The target is Thioredoxin domain-containing protein 17.

Target sequence: MSEEVKVNGLSELLAKLDSLKEQNDVYILFTGSKDSSGNSWCSDCNDADPVIKKCLPNAPEGSVFICCIVGDRSVWKDPENEFRKHPQFKLTGIPTLIKWKTANRLGPDDCKKQDLVEMIFED

Starting minibinder sequence: NDTKFERELKRFIKQVNFQIYVHKKALERAEAEGSKKKKEEMLLEILESLEEVLESFKKKIEELKEILKEELQ

The two are predicted to dock like this:
């Protein structure tokens, strides 16, 4: 099954990805931080979480799923946010789910759609 | 049963299908947008996304050619 990993911020993500450079199936969910009750300030992220959790078991055996926290609301809304500026990610919205080393990407609206989330994991 | 090349080619074809579906959905959203300015922004985002996808596909195809070449040796 999939190994699930949580990282906070771009530096932790890049370090983790470097350690996974030989891994074939790496998935990254960019999402907002959660409060002590487990709820995110990002309503789209809350809506997508159950869909992604439901579909994750379909991911290839031995895959790695990284939950990457982009920050609190103020950090995310800052136009200088490191994920918005990074040339490999260029995030314009969260949640965003990507398959690393491919062009496969689902934006906020698509992360709520079970058929699309199933498709990105089926690869 | 499948060779490495056959497995990787099948995986690539699935990636092509995924991109077609996602970009068709993005286009549908842009076509439904009533704001001319917002629609233009959405269409430009689709074009930029397609440029990145094509670059990725080109690299993948070169990788597939190398895998096939190795298997024919």
């Amino acid at each position: 099954m999939s190994e699930e990993v949580k990282v906070n911020g771009l530096s932790e993500l890049l370090a983790k990805l470097d350690s996974l450079k030989e891994q074939n199936d790496v998935y990254i969910l960019f999402t907002g931080s959660k409060d002590s009750s487990g709820n995110s300030w990002c309503s789209d992220c809350n809506d997508a979480d159950p869909v992604i959790k439901k579909c994750l078991p379909n991911a290839p055996e031995g895959s790695v799923f990284i939950c990457c926290i982009v920050g609190d609301r103020s950090v995310w809304k800052d136009p200088e946010n490191e994920f918005r500026k990074h040339p490999q990610f260029k995030l314009t919205g969260i949640p965003t789910l990507i398959k690393w080393k491919t062009a496969n990407r689902l934006g906020p609206d698509d992360c709520k759609k079970q058929d699309l989330v199933e498709m990105i994991f089926e690869d | 049963n499948d060779t490495k090349f056959e497995r990787e080619l099948k995986r690539f074809i699935k990636q092509v299908n995924f991109q077609i579906y996602v970009h068709k959905k993005a286009l549908e959203r842009a076509e439904a947008e009533g704001s001319k300015k917002k629609k233009e922004e959405m269409l430009l985002e689709i074009l930029e996304s397609l440029e990145e996808v094509l670059e990725s596909f080109k690299k993948k195809i070169e990788e597939l050619k190398e895998i096939l070449k190795e298997e024919l040796q």

All structures and binding outcomes here are predictions, with no experimental measurements behind them.

What happens when the binder's first helix takes F18V+V22H? Predicted affinity falls. The pair trades a large aromatic side chain for a small branched one, and a valine for a more polar ring. Neither this variant nor the start can be placed reliably on the target, so contacts cannot explain the loss. The start remains the working design.

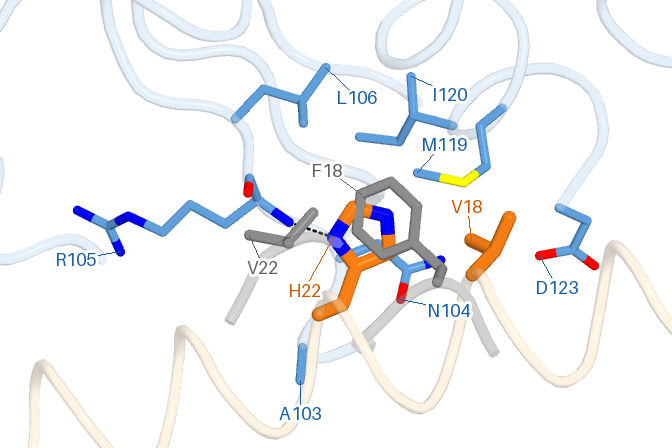
Binder mutations F18V+V22H near target N104, L106, M119 and I120, with old side chains in gray, new ones in orange and target residues in blue. The close-ups each come from a single predicted structure, whose polar contacts are dashed; the discussion ignores those that don't recur across predictions.

How does K14N+V53I, with one mutation in each helix, compare? Predicted binding is about the same. Binder position 14 loses its positive charge and position 53 grows by one carbon, but the binding arrangement stays uncertain. Neither mutation is kept.

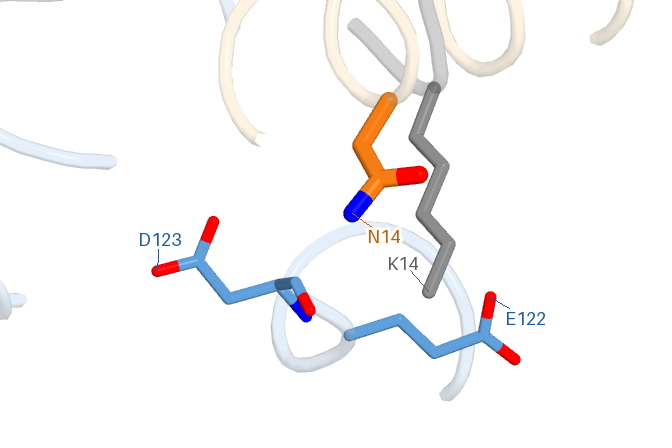
The binder's K14N mutation with target E122 and D123.

What does F18T do on its own? It is predicted to diminish binding. There is still no dependable model of the complex, though threonine is much smaller and more polar than phenylalanine, so lost hydrophobic surface is a plausible cause.

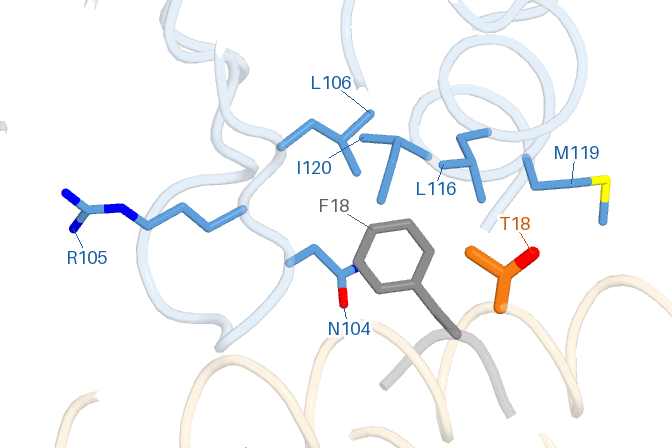
F18T on the binder, shown with target N104, L106, L116, M119 and I120.

And if the replacement is long and charged, as in F18R? This too is a predicted loss, again without trustworthy contacts. Since both arginine and threonine fall short, the position seems to need more than length, perhaps the nonpolar ring itself.

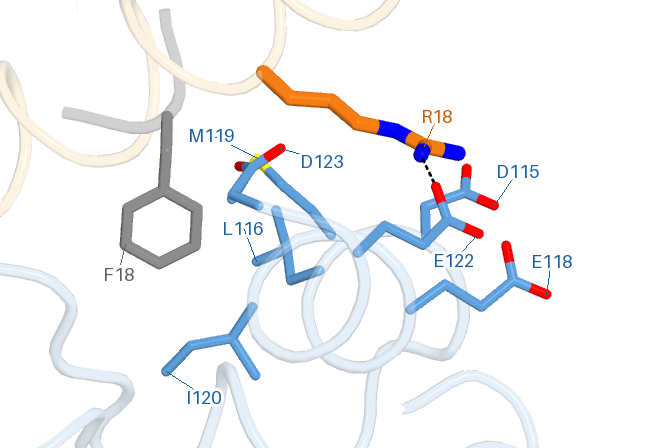
F18R on the binder, with target residues including D115, E118, M119 and E122.

What comes of putting an acid in the first helix with V22D? Predicted binding is weaker. Aspartate is charged where valine is nonpolar, and it is a poor helix former, but with the binder's placement unresolved the cause stays open. The working design is still the start.

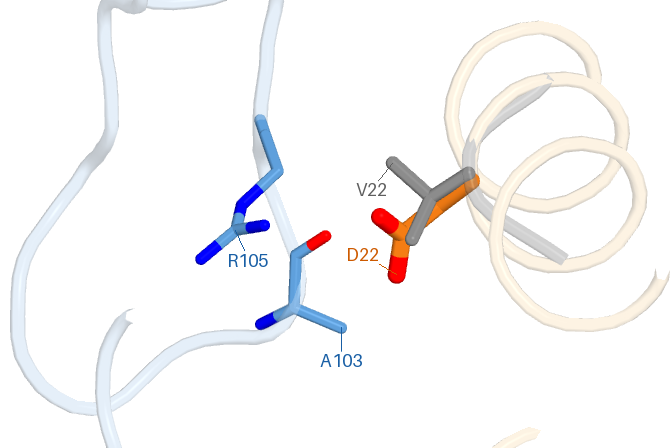
V22D near target A103 and R105, with the old binder laid onto the new pose.

Does it matter if Q19N shortens a side chain by one carbon? Predicted affinity rises sharply. The binder now has a well-defined position on the target, and its N19, in the first helix, forms a hydrogen bond with target N104. Glutamine and asparagine end in the same amide, so the difference probably lies in reach: the shorter one may meet this target loop while letting the helix sit close. This variant becomes the working design.

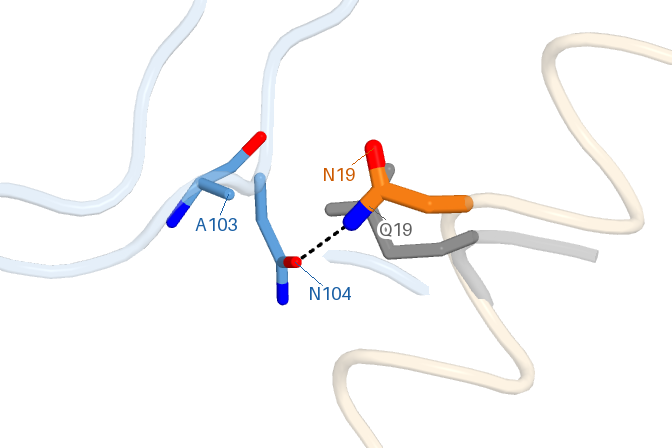
The binder's Q19N mutation beside target A103 and N104.

With that in place, what is the effect of R29V? It is predicted to be harmful. Binder R29, farther along the first helix, forms a salt bridge with target D110, although it also lies near the positive charge of target K113. Valine holds no lasting contact, and the binder sits differently on the target. The salt bridge seems to be worth more than the nearby repulsion costs, and R29 stays.

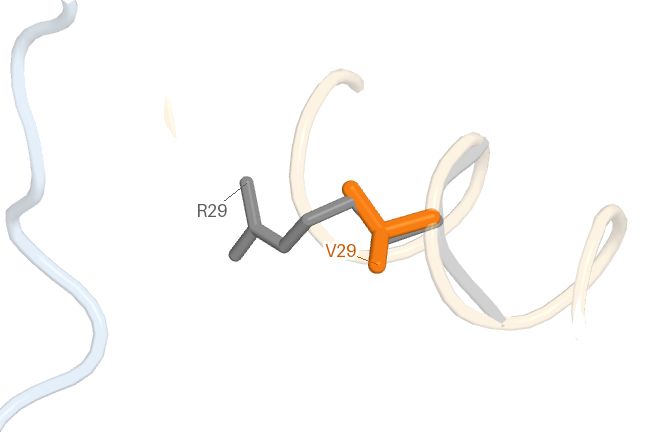
R29V, with the old binder laid onto the new pose and no target residue near enough to draw.

What if Q15E turns an amide into an acid of similar size? Predicted binding is stronger. Binder E15 rests against target T102, as the glutamine does, and adds a hydrogen bond to the backbone of target A103. On the second helix, binder K60 gains a hydrogen bond to the backbone of target K101, while binder F57 eases away from target A103. A carboxylate is a good acceptor for a backbone NH, and the new bonds may together secure this loop. Q15E joins the working design.

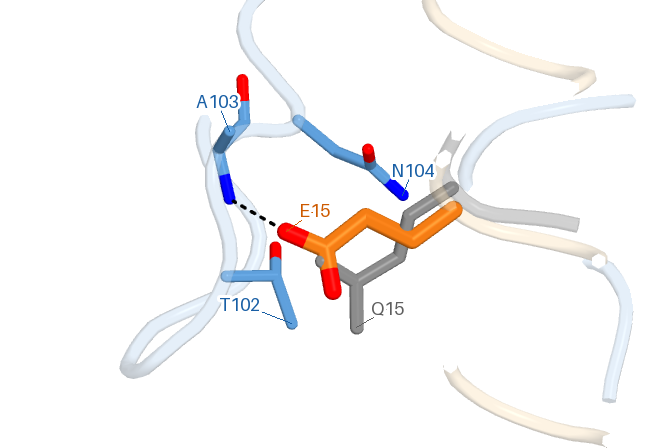
Q15E on the binder, next to target T102, A103 and N104.

How does swapping a ring for a positive charge, Y21K, play out? Predicted affinity hardly moves. Binder Y21 hydrogen-bonds to target D115 and lies against target L116 and M119. Lysine makes a salt bridge with D115 and keeps the L116 contact but gives up M119, and binder K14 stops packing against target D123. The gains and losses appear to cancel, and the working design keeps Y21.

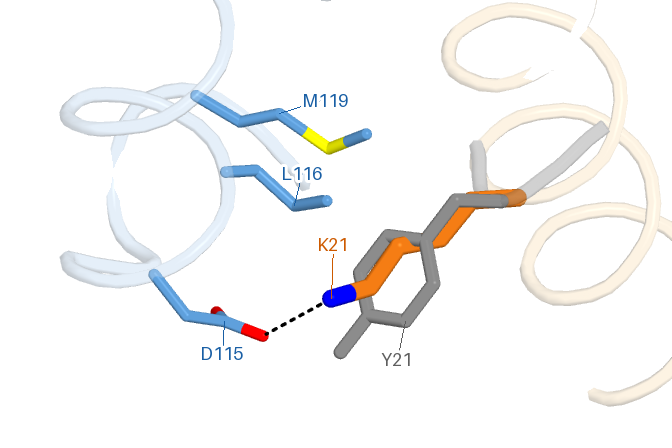
The binder's Y21K mutation with target D115, L116 and M119.

What follows when E15I makes that position hydrophobic? The result is a large predicted loss. Isoleucine retains neither the packing with target T102 nor the hydrogen bond to the target A103 backbone, and the bond from binder K60 to target K101 also disappears. Its side chain cannot accept a hydrogen bond, which supports the idea that this loop suits a polar partner. E15 stays.

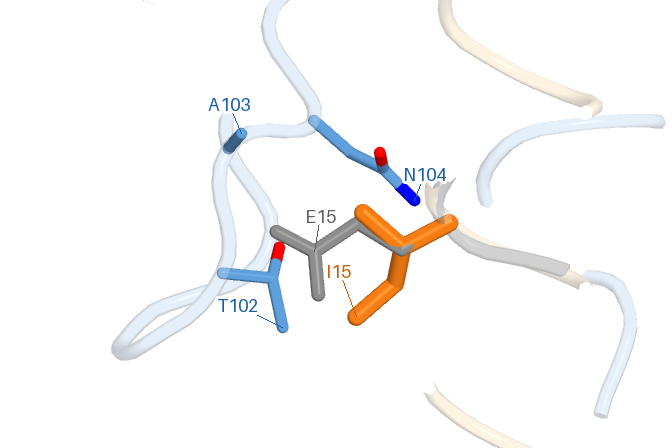
E15I on the binder, beside target T102, A103 and N104.

Where does K25E+E52D lead, reversing one charge and shortening an acid? Predicted binding is essentially unchanged. Binder K25 only grazes target D115 and L116, whereas E25 forms a salt bridge with target K113. On the second helix, either acid at position 52 pairs with target K90. Binder N19 gains packing with target A103, and binder K14 loses its packing with target D123. A new salt bridge need not bring a net benefit, and the pair is set aside.

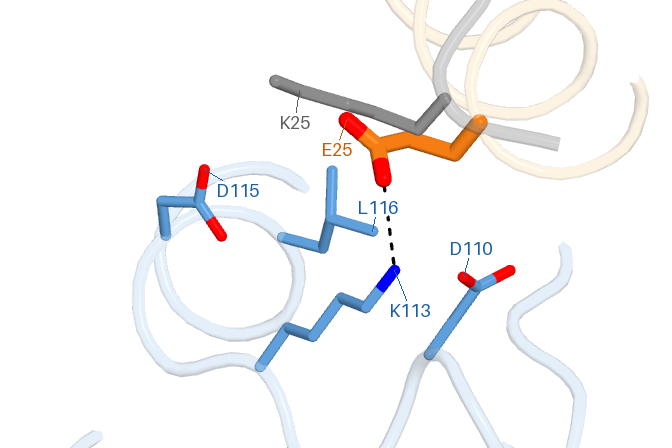
The binder's K25E mutation among target D110, K113, D115 and L116.

Does the added positive charge of N17K make a difference? It is predicted to be harmless, though no help. Asparagine and lysine alike merely brush target M119, suggesting that this first-helix position lies at the rim of the interface. N17 is retained.

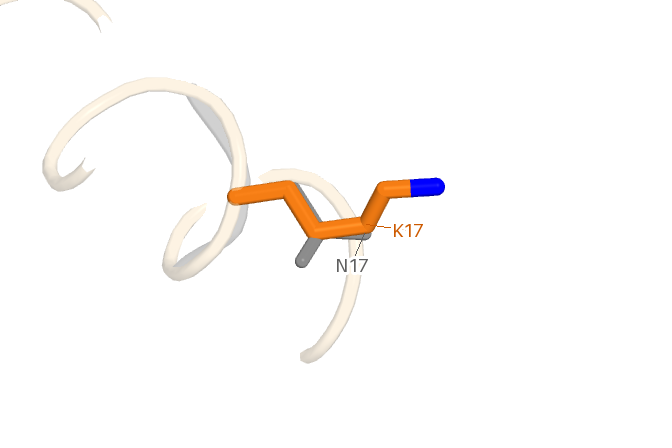
N17K on the binder, with no target residue close enough to show.

What about trimming the second helix's phenylalanine with F57A? Predicted affinity falls steeply. Binder F57 makes only light contact with target A103, and alanine makes none that persists. So small a change in contacts does not explain so large an effect. The ring may help hold the binder's two helices together, but that is an inference. F57 stays.

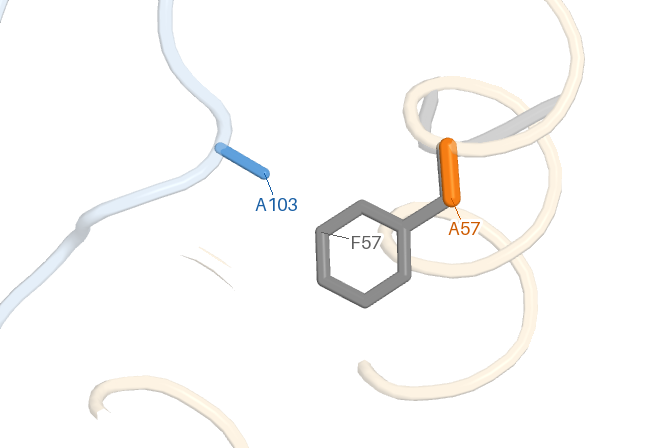
The binder's F57A mutation near target A103.

How does Y21K fare with a partner, in Y21K+K25V? The combination is predicted to boost binding. Binder K21 replaces tyrosine's hydrogen bond to target D115 with a salt bridge, and this time keeps contact with both L116 and M119 of the target. One helical turn away, V25 nestles against target K113 and L116, where K25 only skims the surface. Since Y21K alone is neutral, valine probably supplies useful nonpolar packing or helps K21 settle, but K25V is not tested alone. Both mutations enter the working design.

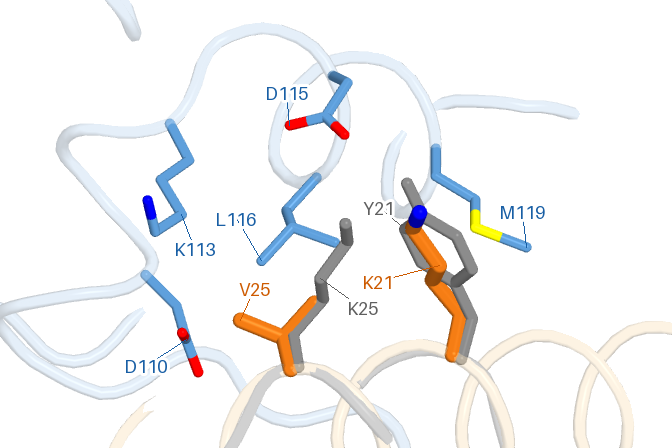
Y21K+K25V on the binder, with target K113, D115, L116 and M119.

What happens when K14M+K21G replaces two lysines? Predicted binding is much weaker. Binder M14 still leans on target D123 but lacks lysine's hydrogen bond to its backbone. G21 loses the salt bridge with target D115 and the packing with target L116 and M119, and binder R29 lets go of target D109. Glycine may also loosen the helix, though the blame cannot be divided between the mutations. Both lysines stay.

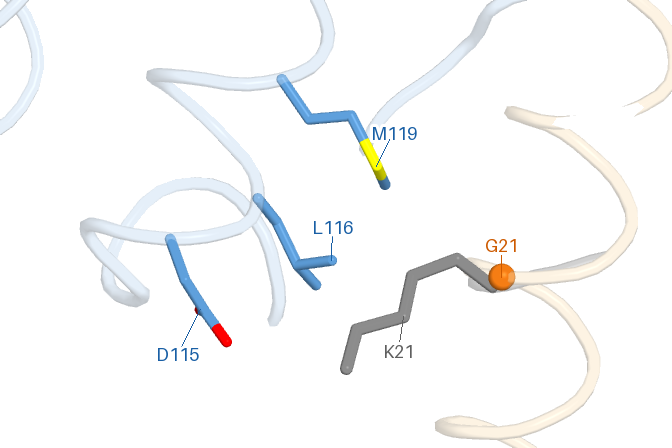
The binder's K21G mutation opposite target D115, L116 and M119.

What does V22H do by itself? Predicted affinity drops. Binder V22 lightly touches target R105, L106, D110 and L116, while histidine presses against the last three and hydrogen-bonds to D110. Its neighbors pay for this: binder K21 loses its salt bridge with target D115 and its packing with target L116, and binder V25 loses target K113. The larger ring may wedge them out of place, so V22 is kept.

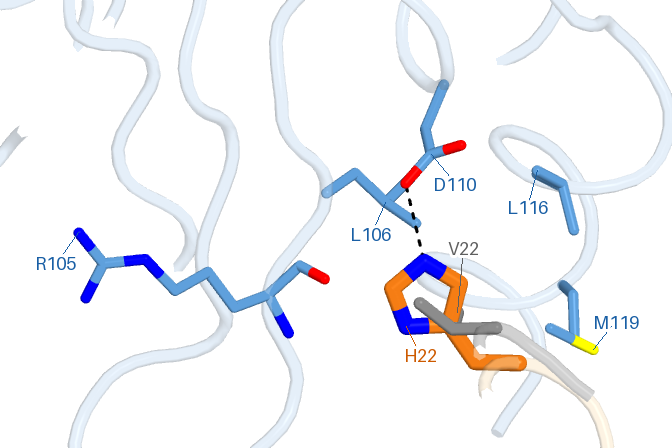
V22H on the binder, among target R105, L106, D110 and L116.

Would a negative charge, through N17D, change anything? Predicted binding holds steady. Aspartate, like asparagine, has only glancing contact with target M119. Both charges are tolerated here, as expected of a peripheral position, and the working design is unchanged.

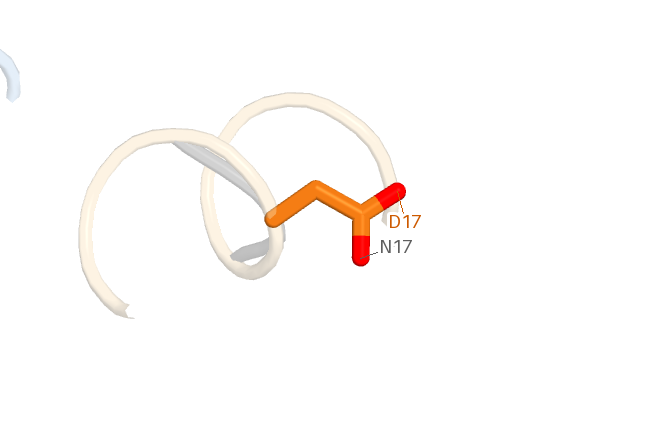
N17D on the binder, with no target residue in drawing range.

How does the design respond to F18H+R29E? The pair is predicted to be very harmful. Binder F18 lies against target N104, L106, M119 and I120, whereas the smaller, more polar histidine keeps only M119. Binder R29 forms salt bridges with target D109 and D110; glutamate pairs with target K113 instead but sits near the like charge of D110. Binder K21 also loses its salt bridge with target D115. Either mutation could contribute, and neither is kept.

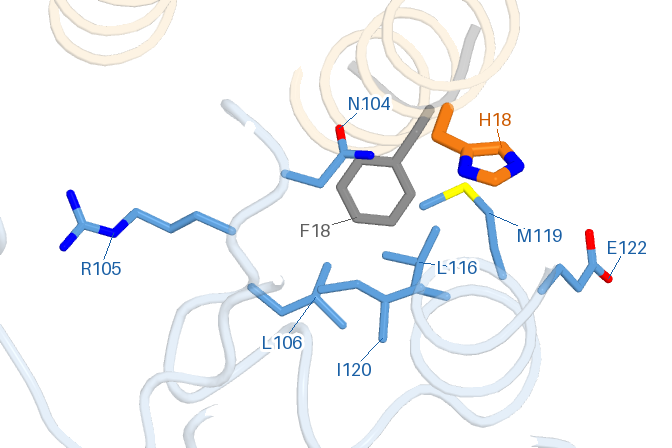
The binder's F18H mutation with target N104, L106, M119 and I120.

The best design overall carries Q15E+Q19N+Y21K+K25V, and its predicted binding is far stronger than that of the start.

Final sequence: NDTKFERELKRFIKEVNFNIKVHKVALERAEAEGSKKKKEEMLLEILESLEEVLESFKKKIEELKEILKEELQ

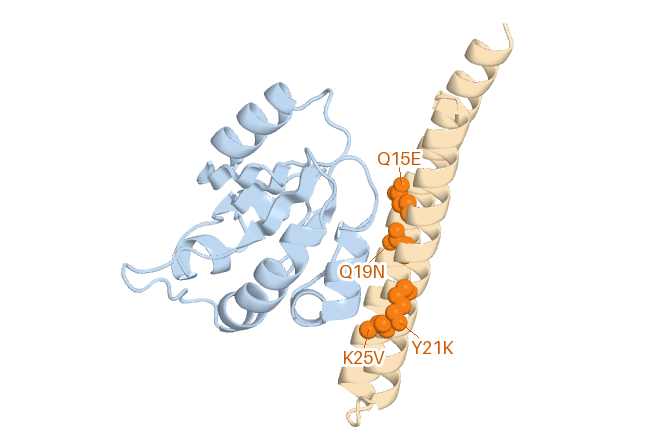
The whole final complex, with the target in pale blue, the binder in pale orange and the side chains that differ from the start as orange spheres.

For this target, the predictions favor a first helix with a nonpolar center and well-matched polar groups around it. Binder position 18 does best with phenylalanine, which covers the hydrophobic patch of target L106, M119 and I120. Compact valines suit binder positions 22 and 25, the latter in company with K21, whose long side chain crosses target L116 and M119 and pairs with target D115. Farther along, binder R29 supplies a positive charge for target D109 and D110.

Along the target loop from K101 to N104, the predictions favor hydrogen-bonding partners of suitable reach: a short amide at binder position 19 and a glutamate at 15. The second helix backs them up, with K60 bonding to the target K101 backbone and V53 and F57 resting on target A103. Binder K14 reaches target D123, though its own contribution is not isolated, and binder position 17 accepts either charge.

The predictions argue against small or polar replacements for binder F18, the longer amide at 19, isoleucine at 15, histidine or aspartate at 22, losing the arginine at 29, stripping the lysines at 14 and 21 together, and cutting back F57, however modest its contact with the target looks.